Substitutions in a minibinder against structural protein P5

The target was the bacterial structural protein P5, possibly a single domain of it.

Target sequence: MTKPTRAPRGIRNHNPGNLEDNNTPWLGRAGNDGRYLIFTRPEYGLRALYKVLLTYRYKYNVNTVEGILHRWAPPVENDTNAYVKHVAQKLGVLPHTPLSMEDYPALVKAIVLHENGVQPYSDEVIAHAIALAR

Starting minibinder: DNNMSPLDKWAKSPDFQEVQKRLEAEIAALKNKVLSGEMSEKEAKKELFKIFEKYKKDPKKRRIADALDQELLTDFFLDLPAAQ

Predicted complex (target, then binder):
């Protein structure tokens, strides 16, 4: 293969968290591809990913890489231990260290990288997506 | 194009928008009570979950309340000191 034909699904769908449709009317939602959501712009997909992580933090009191990823990517469908290791390494934390809110931009980037194999978004795009959640 | 997805059509329905408006108003009122000092963040968090449970107990509104959970619930926390 001399070149890829197209970007990863999550990047093409503007849904870099690969969120599935669960009837949440996310801001910027444009439909789904039969399984995964499609957003009109990547900032809305990143915003939705961030709001899922906030739900874990505030509703379920889950704020560690290990706890987050066991809920985000359960072992029955994923190699969750590998995911935990990669994200914890990217953040420079132990898997069970409680995260502060200041860790969340890096957490979003690490999840995007693992989900898609690439993290193409600038810090400005990430910050904009987080600001849209407010 | 007028061929909106079923979710988009549902989210724009009068019933959906009425529940959304009521939830948003109740969340804003709780946030104001915390900001004014009338209610603690701990008490308000409990009331927030009761508001959503009230709508989830009504068979006609439960699907709408479930759908709005992730979009609206965190709005309460984002403009306040951390709720712990």
């Amino acid at each position: 293969m001399t070149k890829p034909t197209r970007a990863p699904r999550g990047i093409r769908n503007h849904n870099p968290g690969n969120l599935e449709d669960n009837n949440t009317p996310w801001l910027g939602r444009a439909g789904n591809d039969g399984r995964y959501l499609i957003f009109t712009r990547p900032e809305y997909g990143l915003r939705a990913l961030y709001k899922v992580l906030l739900t874990y933090r505030y509703k379920y009191n889950v704020n560690t890489v290990e706890g987050i990823l066991h809920r985000w990517a359960p072992p029955v469908e994923n190699d969750t231990n590998a995911y935990v290791k990669h994200v914890a390494q990217k953040l420079g934390v132990l898997p069970h260290t409680p995260l502060s809110m200041e860790d969340y931009p890096a957490l979003v980037k690490a999840i995007v990288l693992h989900e898609n194999g690439v993290q193409p978004y600038s810090d400005e795009v990430i910050a904009h997506a987080i600001a849209l959640a407010r | 194009d007028n061929n909106m997805s079923p979710l988009d059509k549902w989210a724009k329905s009068p019933d959906f928008q009425e529940v959304q408006k009521r939830l948003e108003a109740e969340i804003a009122a709780l946030k104001n009570k915390v900001l004014s000092g009338e209610m603690s963040e701990k008490e308000a968090k409990k009331e927030l979950f009761k508001i959503f449970e009230k709508y989830k107990k009504d068979p006609k509104k439960r699907r709408i309340a479930d759908a709005l959970d992730q979009e609206l619930l965190t709005d309460f926390f984002l403009d306040l000191p951390a709720a712990q």

All structures and changes in binding described here were predicted by computation, and none was measured.

The first round put arginine in place of Leu78, which lay in the binder's fourth helix against the target's Leu54, Ala133 and Arg134. Predicted binding was weaker, and the starting design remained the running best. The arginine hydrogen-bonded to the backbone of target Ile130 and leaned on that residue and Arg134, but left Leu54 and Ala133. The new bond probably could not repay the loss of nonpolar contact.

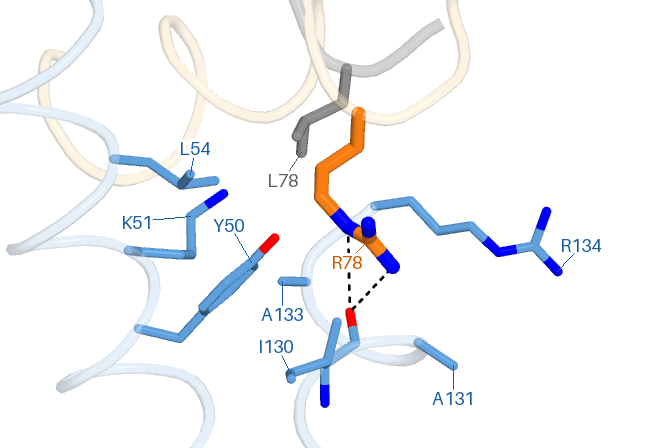
Arginine in place of Leu78 near target Leu54, Ile130, Ala133 and Arg134, with the old side chain gray, the new one orange and target residues blue. In every panel, a dashed line is a polar contact in that particular model; the text goes by what most predictions agree on, which may be fewer bonds.

Round two combined glutamate in place of Leu7, leucine in place of Val19, methionine in place of Phe49 and isoleucine in place of Gln70. On the target, Leu7 had touched Asn23 and Arg29, Phe49 had touched Lys59, and Gln70 had rested on Trp26 while hydrogen-bonding to Asn22 and Thr24. Val19 had no lasting contact. The combination ranked far lower and was dropped. The binder could not be placed reliably, so no single substitution could be blamed.

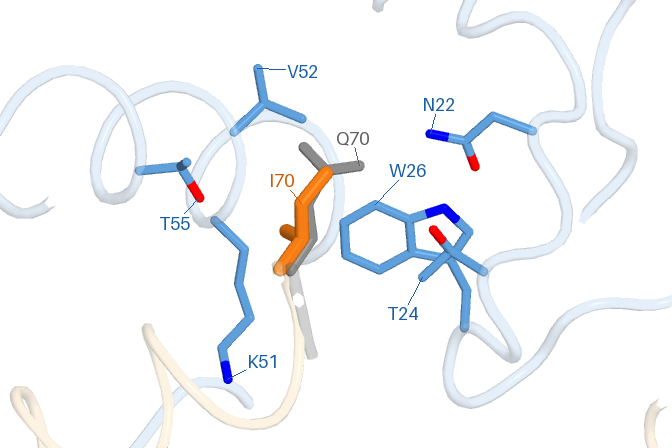
Isoleucine in place of Gln70, with target Asn22, Thr24, Trp26 and Lys51.

Round three tried glutamate in place of Lys56, a third-helix residue whose positive charge sat near that of the target's Lys59. Predicted binding was essentially unchanged, and the lysine stayed. The glutamate found no steady partner. Elsewhere, binder Ser5 gained a hydrogen bond to target Arg29, and binder Gln70 lost its bond to Asn22. The neighboring positive charges had apparently cost little.

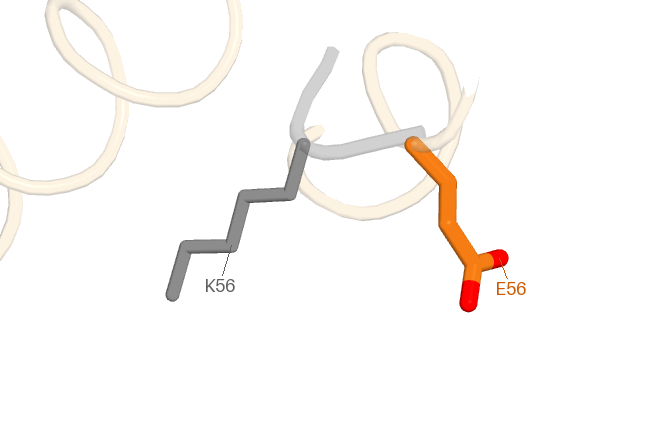
Glutamate in place of Lys56, with the old binder overlaid on the new pose and no target residue near enough to draw.

In round four, isoleucine in place of Gln70 was tested alone, at the fourth-helix position that touched the target's Asn22, Thr24 and Trp26. It was computed to be favorable and gave a new running best. Isoleucine gave up the hydrogen bonds but nestled against target Trp26 and Lys51. Binder Glu71 gained a salt bridge to Lys51 while losing a hydrogen bond to the target's Leu27 backbone, and binder Thr74 now pressed on Lys51 too. An indole ring and the hydrocarbon stem of a lysine likely suit a nonpolar neighbor better than an amide.

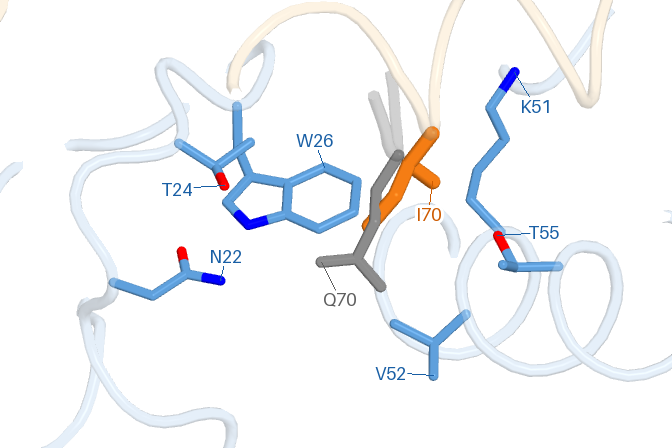
Isoleucine in place of Gln70, among target Thr24, Trp26, Lys51, Val52 and Thr55.

Round five introduced serine in place of Ala83, near the binder's C-terminus, where alanine only grazed the target's Tyr58 and Met101. The variant ranked about level with the running best and was set aside. Serine brushed the same residues, suggesting that the position was too peripheral for a hydroxyl to matter.

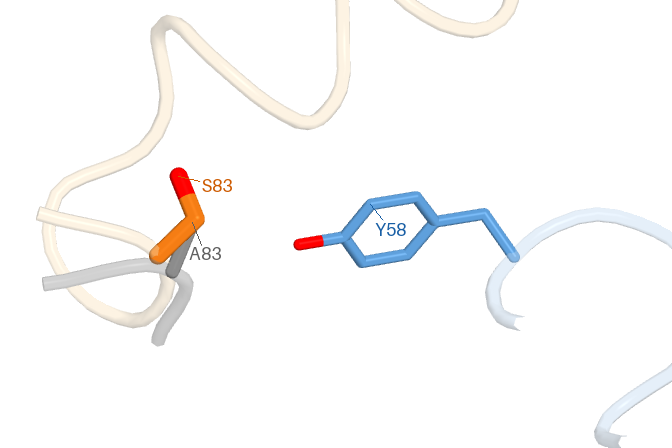
Serine in place of Ala83, beside target Tyr58.

Round six placed leucine where the fourth helix had Pro81, a residue with no consistent target contact. This was predicted to improve binding and was carried forward. The leucine reached the target's Met101, plausibly extending the nonpolar interface. Removing a proline, which lacks the backbone amide hydrogen that helices use, may also have steadied this end of the helix.

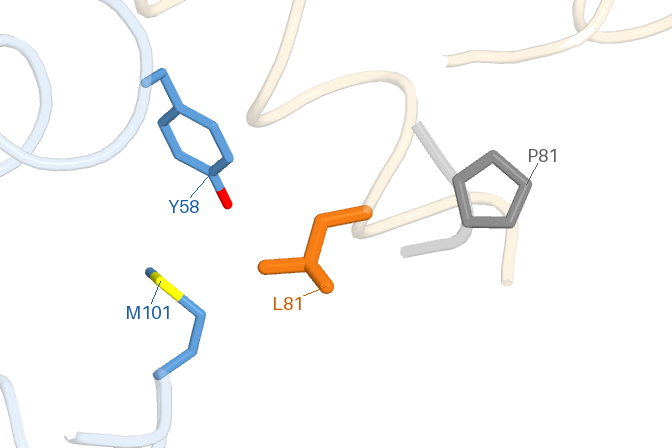
Leucine in place of Pro81 near target Tyr58 and Met101, with the old binder overlaid on the new pose.

Round seven tested valine in place of Thr74, which hydrogen-bonded to the target's Lys51 and lay against both it and Leu54. The result was inferior by the score, so threonine was retained. Valine kept those neighbors and, like binder Ile70, picked up target Thr55, but the hydrogen bond was gone. Because valine and threonine have nearly the same shape, the missing hydroxyl was the likely cause.

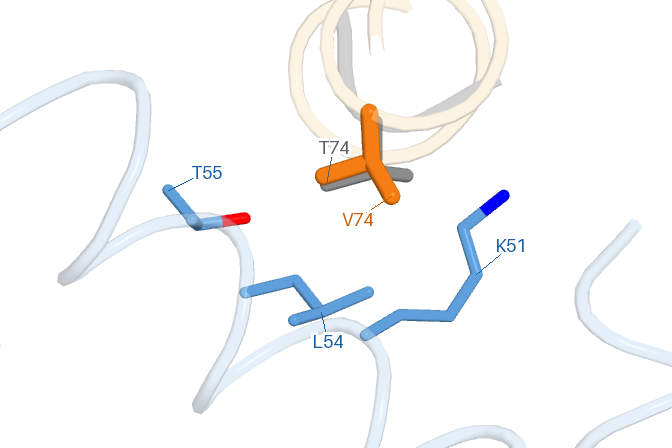
Valine in place of Thr74, with target Lys51, Leu54 and Thr55.

Round eight paired tryptophan in place of Leu7 with tyrosine in place of Ala82. Leu7, in the first helix, lay on the target's Asn23, Pro25 and Arg29, while Ala82 scarcely reached its Arg134. Predicted binding was much weaker, and neither was kept. The tryptophan added contact with target Thr24 and a hydrogen bond to the Asn23 backbone, and the tyrosine settled against Arg134. Binder Ala11 lost touch with Pro25, but the contacts, mostly gains, did not explain so large a drop.

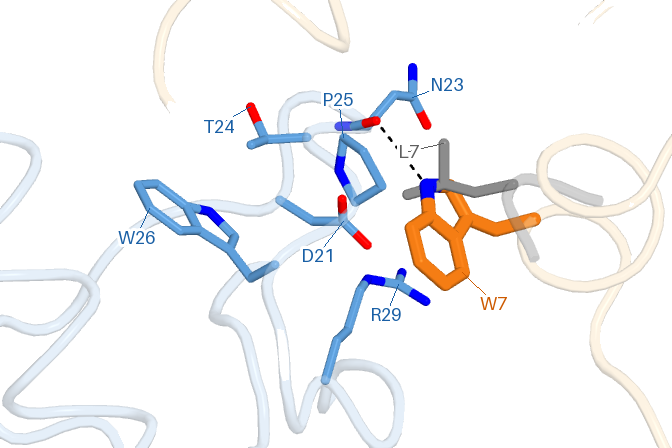
Tryptophan in place of Leu7, beside target Asn23, Thr24, Pro25 and Arg29.

Round nine used tyrosine in place of Leu78, which in the running best sat on the target's Leu54 and Ala133. The substitution was computed to be strongly unfavorable and was discarded. No dependable model of the complex emerged. A rigid ring with a polar tip may simply not fit where leucine did.

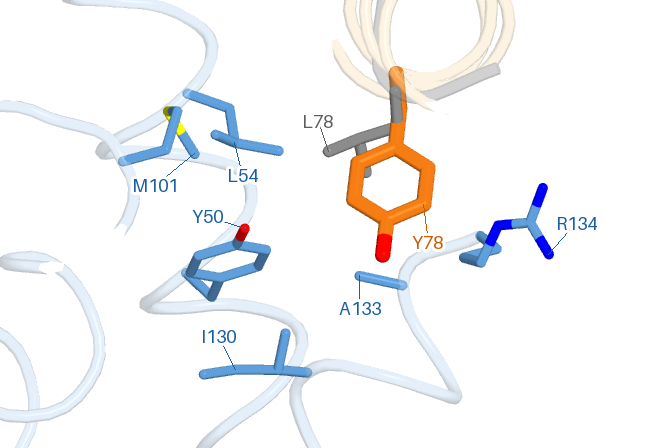
Tyrosine in place of Leu78, with target Tyr50, Leu54, Met101 and Ala133.

Round ten brought tyrosine in place of Leu7, again at the target's loop around Asn23, Pro25 and Arg29, and asparagine in place of Asp75, which formed a salt bridge with target Lys51. The pair ranked lower and was not adopted. The tyrosine hydrogen-bonded to the backbone of target Asn23 and Thr24. The asparagine held Lys51 by a neutral hydrogen bond, and binder Glu71 lost its backbone bond to that lysine. A looser hold on Lys51 was a plausible cause, though the tyrosine could also have been responsible.

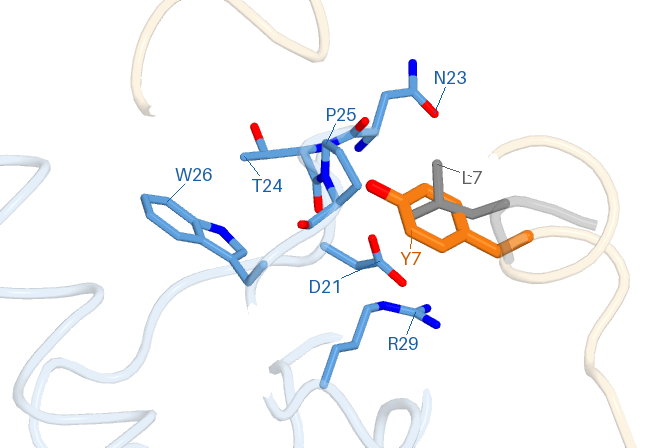
Tyrosine in place of Leu7, with target Asn23, Thr24, Pro25 and Arg29.

Round eleven set asparagine in place of Leu78, opposite the target's Leu54 and Ala133. It was predicted to impair binding severely, and leucine stayed. Once more the complex could not be modelled with confidence. Asparagine is close to leucine in size, so bulk alone could not account for this position. With the arginine and tyrosine results, it pointed to a need for a compact, wholly nonpolar side chain.

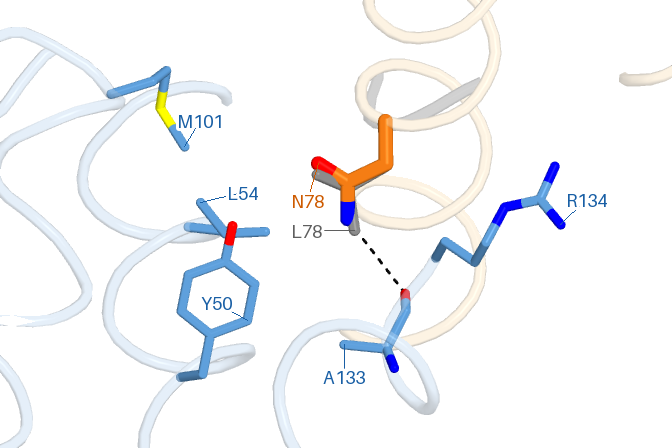
Asparagine in place of Leu78, near target Leu54, Ala133 and Arg134.

Round twelve combined histidine in place of Trp10, leucine in place of Ala11, lysine in place of Asp75 and tryptophan in place of Asp79. Trp10 had skimmed the target's Asn23, Ala11 had touched its Pro25, and the aspartates had formed salt bridges with its Lys51 and Arg134, respectively. The variant was far inferior by the score and was abandoned. Its position on the target was uncertain. Removing both acids and facing Lys51 with another lysine probably hurt, but the substitutions were not tested separately.

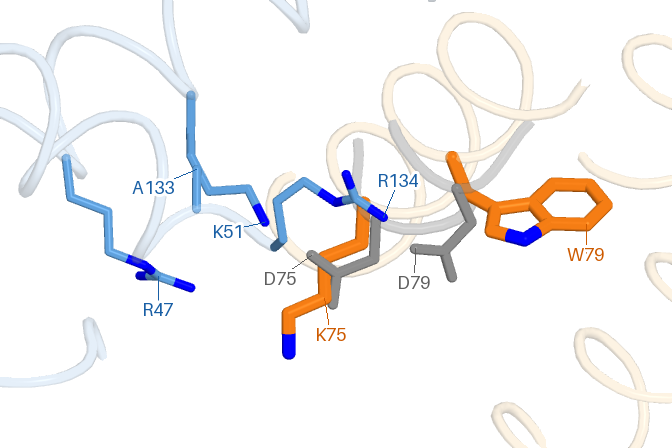
Lysine in place of Asp75 and tryptophan in place of Asp79 near target Lys51 and Arg134, with the variant overlaid on the earlier design's pose.

Round thirteen joined glutamate in place of Leu7 with phenylalanine in place of Glu71. Leu7 touched the target's Asn23, Pro25 and Arg29, while Glu71, in the fourth helix, rested on its Trp26 and formed salt bridges with Arg47 and Lys51. Predicted binding was far weaker, and the running best stood. The new glutamate paired with target Arg29 but came near the like charge of Asp21. The phenylalanine lay on target Thr24, Pro25 and Trp26, away from both basic residues, and binder Leu78 lost Ala133. Either substitution could have done the damage.

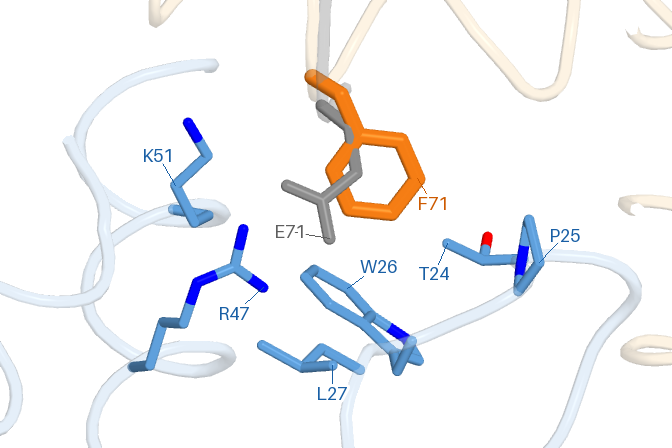
Phenylalanine in place of Glu71, with target Thr24, Pro25, Trp26, Arg47 and Lys51.

Round fourteen tried valine in place of Ala11, which touched the target's Pro25, and methionine in place of Ile70, which touched its Trp26 and Lys51. Together they ranked higher and became the running best. Valine stayed on Pro25, while methionine spanned target Thr24, Trp26 and Thr55. Binder Leu73 also gained contact with target Tyr58, and Thr74 with Thr55. Somewhat larger nonpolar side chains may have filled the interface more snugly, although the credit could not be divided between them.

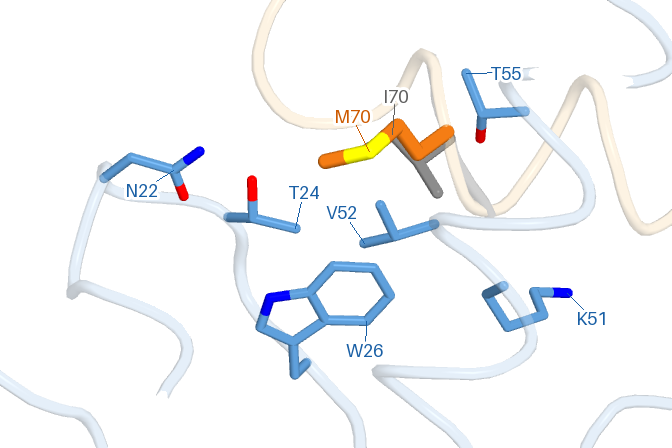
Methionine in place of Ile70, among target Thr24, Trp26, Lys51 and Thr55.

Round fifteen put aspartate in place of Ala28, a second-helix residue with no regular target contact. The computed effect was negligible, and alanine was kept. The aspartate made no stable contact either, which probably explains why its charge mattered so little.

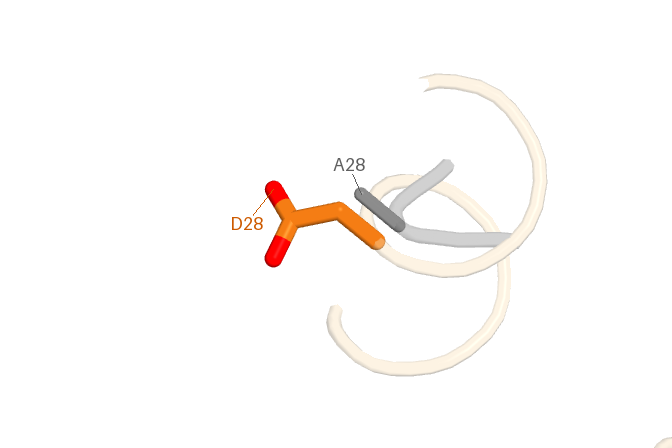
Aspartate in place of Ala28, with no target residue close enough to draw.

Round sixteen tested glutamate in place of Asp69, the salt-bridge partner of the target's Lys59, with asparagine in place of Glu71, which contacted its Trp26, Arg47 and Lys51. Predicted binding held roughly steady, and the running best did not change. The longer acid kept its bridge and also lay along Lys59. The asparagine lost the salt bridges but still sat against Trp26 and Lys51. Binder Met70 traded target Thr24 for Val52, and Leu73 lost Tyr58. Either the charge at binder position 71 was dispensable or Glu69 offset its loss.

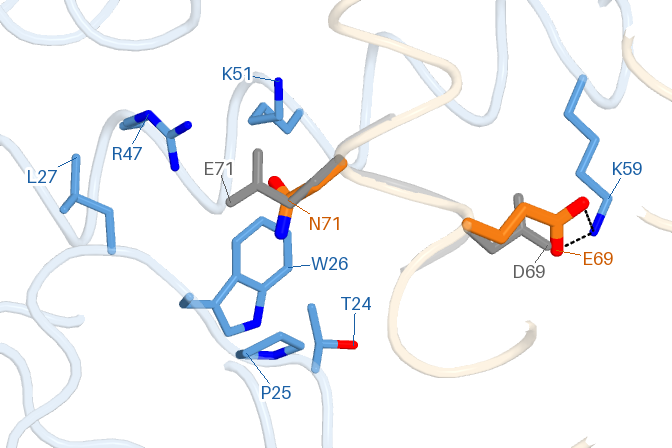
Glutamate in place of Asp69 and asparagine in place of Glu71, with target Trp26, Arg47, Lys51 and Lys59.

Round seventeen examined methionine in place of Glu71 alone, at the same site beside the target's Trp26, Arg47 and Lys51. It was computed to be highly unfavorable and was rejected. Like the earlier phenylalanine, methionine lay on target Thr24, Pro25 and Trp26 and let go of Arg47 and Lys51. Since the asparagine variant had shed the same salt bridges with no net penalty, the position seemed to need a polar side chain that stayed beside Lys51, though not necessarily a charged one.

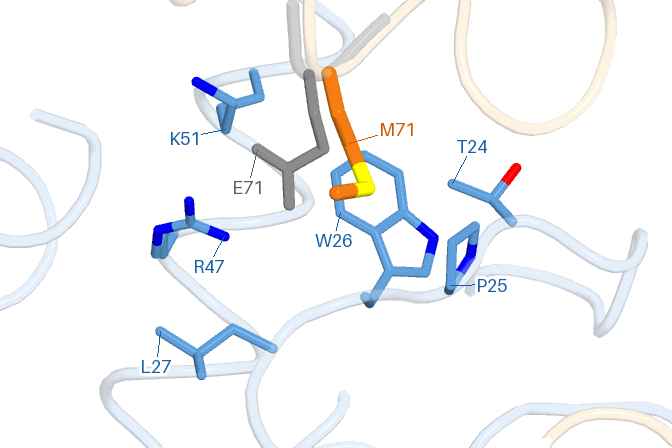
Methionine in place of Glu71, near target Thr24, Pro25, Trp26, Arg47 and Lys51.

Round eighteen repeated glutamate in place of Asp69 and asparagine in place of Glu71, adding serine in place of Lys57 and isoleucine in place of Leu73. Asp69 had paired with the target's Lys59, and Glu71 with its Arg47 and Lys51. Leu73 had rested on target Tyr58 and Lys59, while Lys57, in the third helix, had no steady contact. Predicted binding was stronger, and the set was adopted. Glu69 and Asn71 made the same contacts as in round sixteen, Ser57 stayed clear of the target, and Ile73 only brushed Tyr58 and Lys59. Because the repeated pair had been neutral, the gain presumably involved Ser57, Ile73 or both, but the contacts did not explain it.

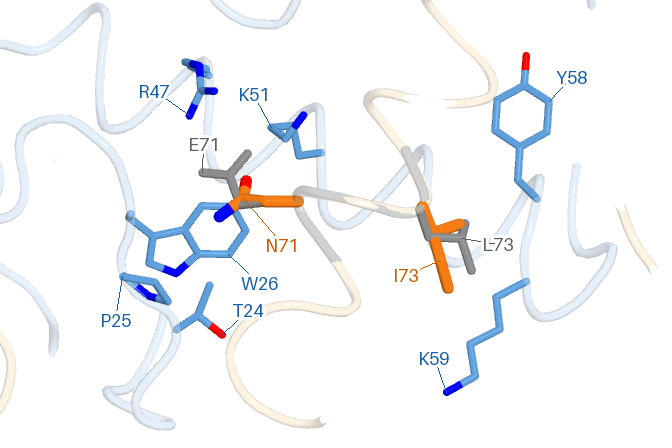
Asparagine in place of Glu71 and isoleucine in place of Leu73, with target Trp26, Lys51, Tyr58 and Lys59.

That design was the overall best, ranking far higher than the start, and its interface was predicted with confidence. It differed from the starting binder in carrying Val11, Ser57, Glu69, Met70, Asn71, Ile73 and Leu81.

Final minibinder: DNNMSPLDKWVKSPDFQEVQKRLEAEIAALKNKVLSGEMSEKEAKKELFKIFEKYKSDPKKRRIADALEMNLITDFFLDLLAAQ

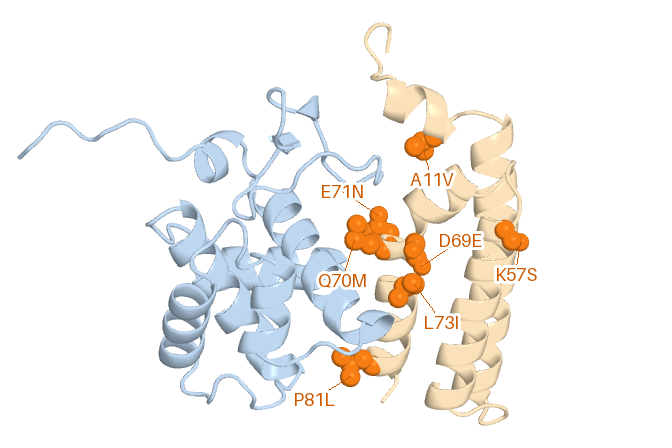
The whole final complex, with the target pale blue, the binder pale orange and the side chains that differ from the start as orange spheres.

The predictions favored a binder whose fourth helix carried most of the interface, with nonpolar side chains at position 70 against the target's Trp26, at 78 against Leu54 and Ala133, and at 81 against Met101. Isoleucine or methionine served at 70, and leucine at the other two. Among these they favored polar groups facing the target's Lys51: the hydroxyl of Thr74, asparagine or glutamate at 71, and probably the charge of Asp75. The best model also kept acids at binder positions 69 and 79, opposite target Lys59 and Arg134. Binder Phe77 lay on target Tyr58, Phe49 on Lys59, and Leu7 and Val11 on the loop from Asn23 to Arg29, though none of these was tested alone.

The predictions argued against polar or bulky replacements for the binder's Leu78, large hydrophobic residues at 71 and loss of the hydroxyl at 74. Every variant that replaced Leu7 also ranked lower, but always with other substitutions present. The changes tried at peripheral binder positions 28, 56 and 83 made little difference, so computed binding seemed to depend mainly on close nonpolar fit around an intact polar hold on the target's Lys51.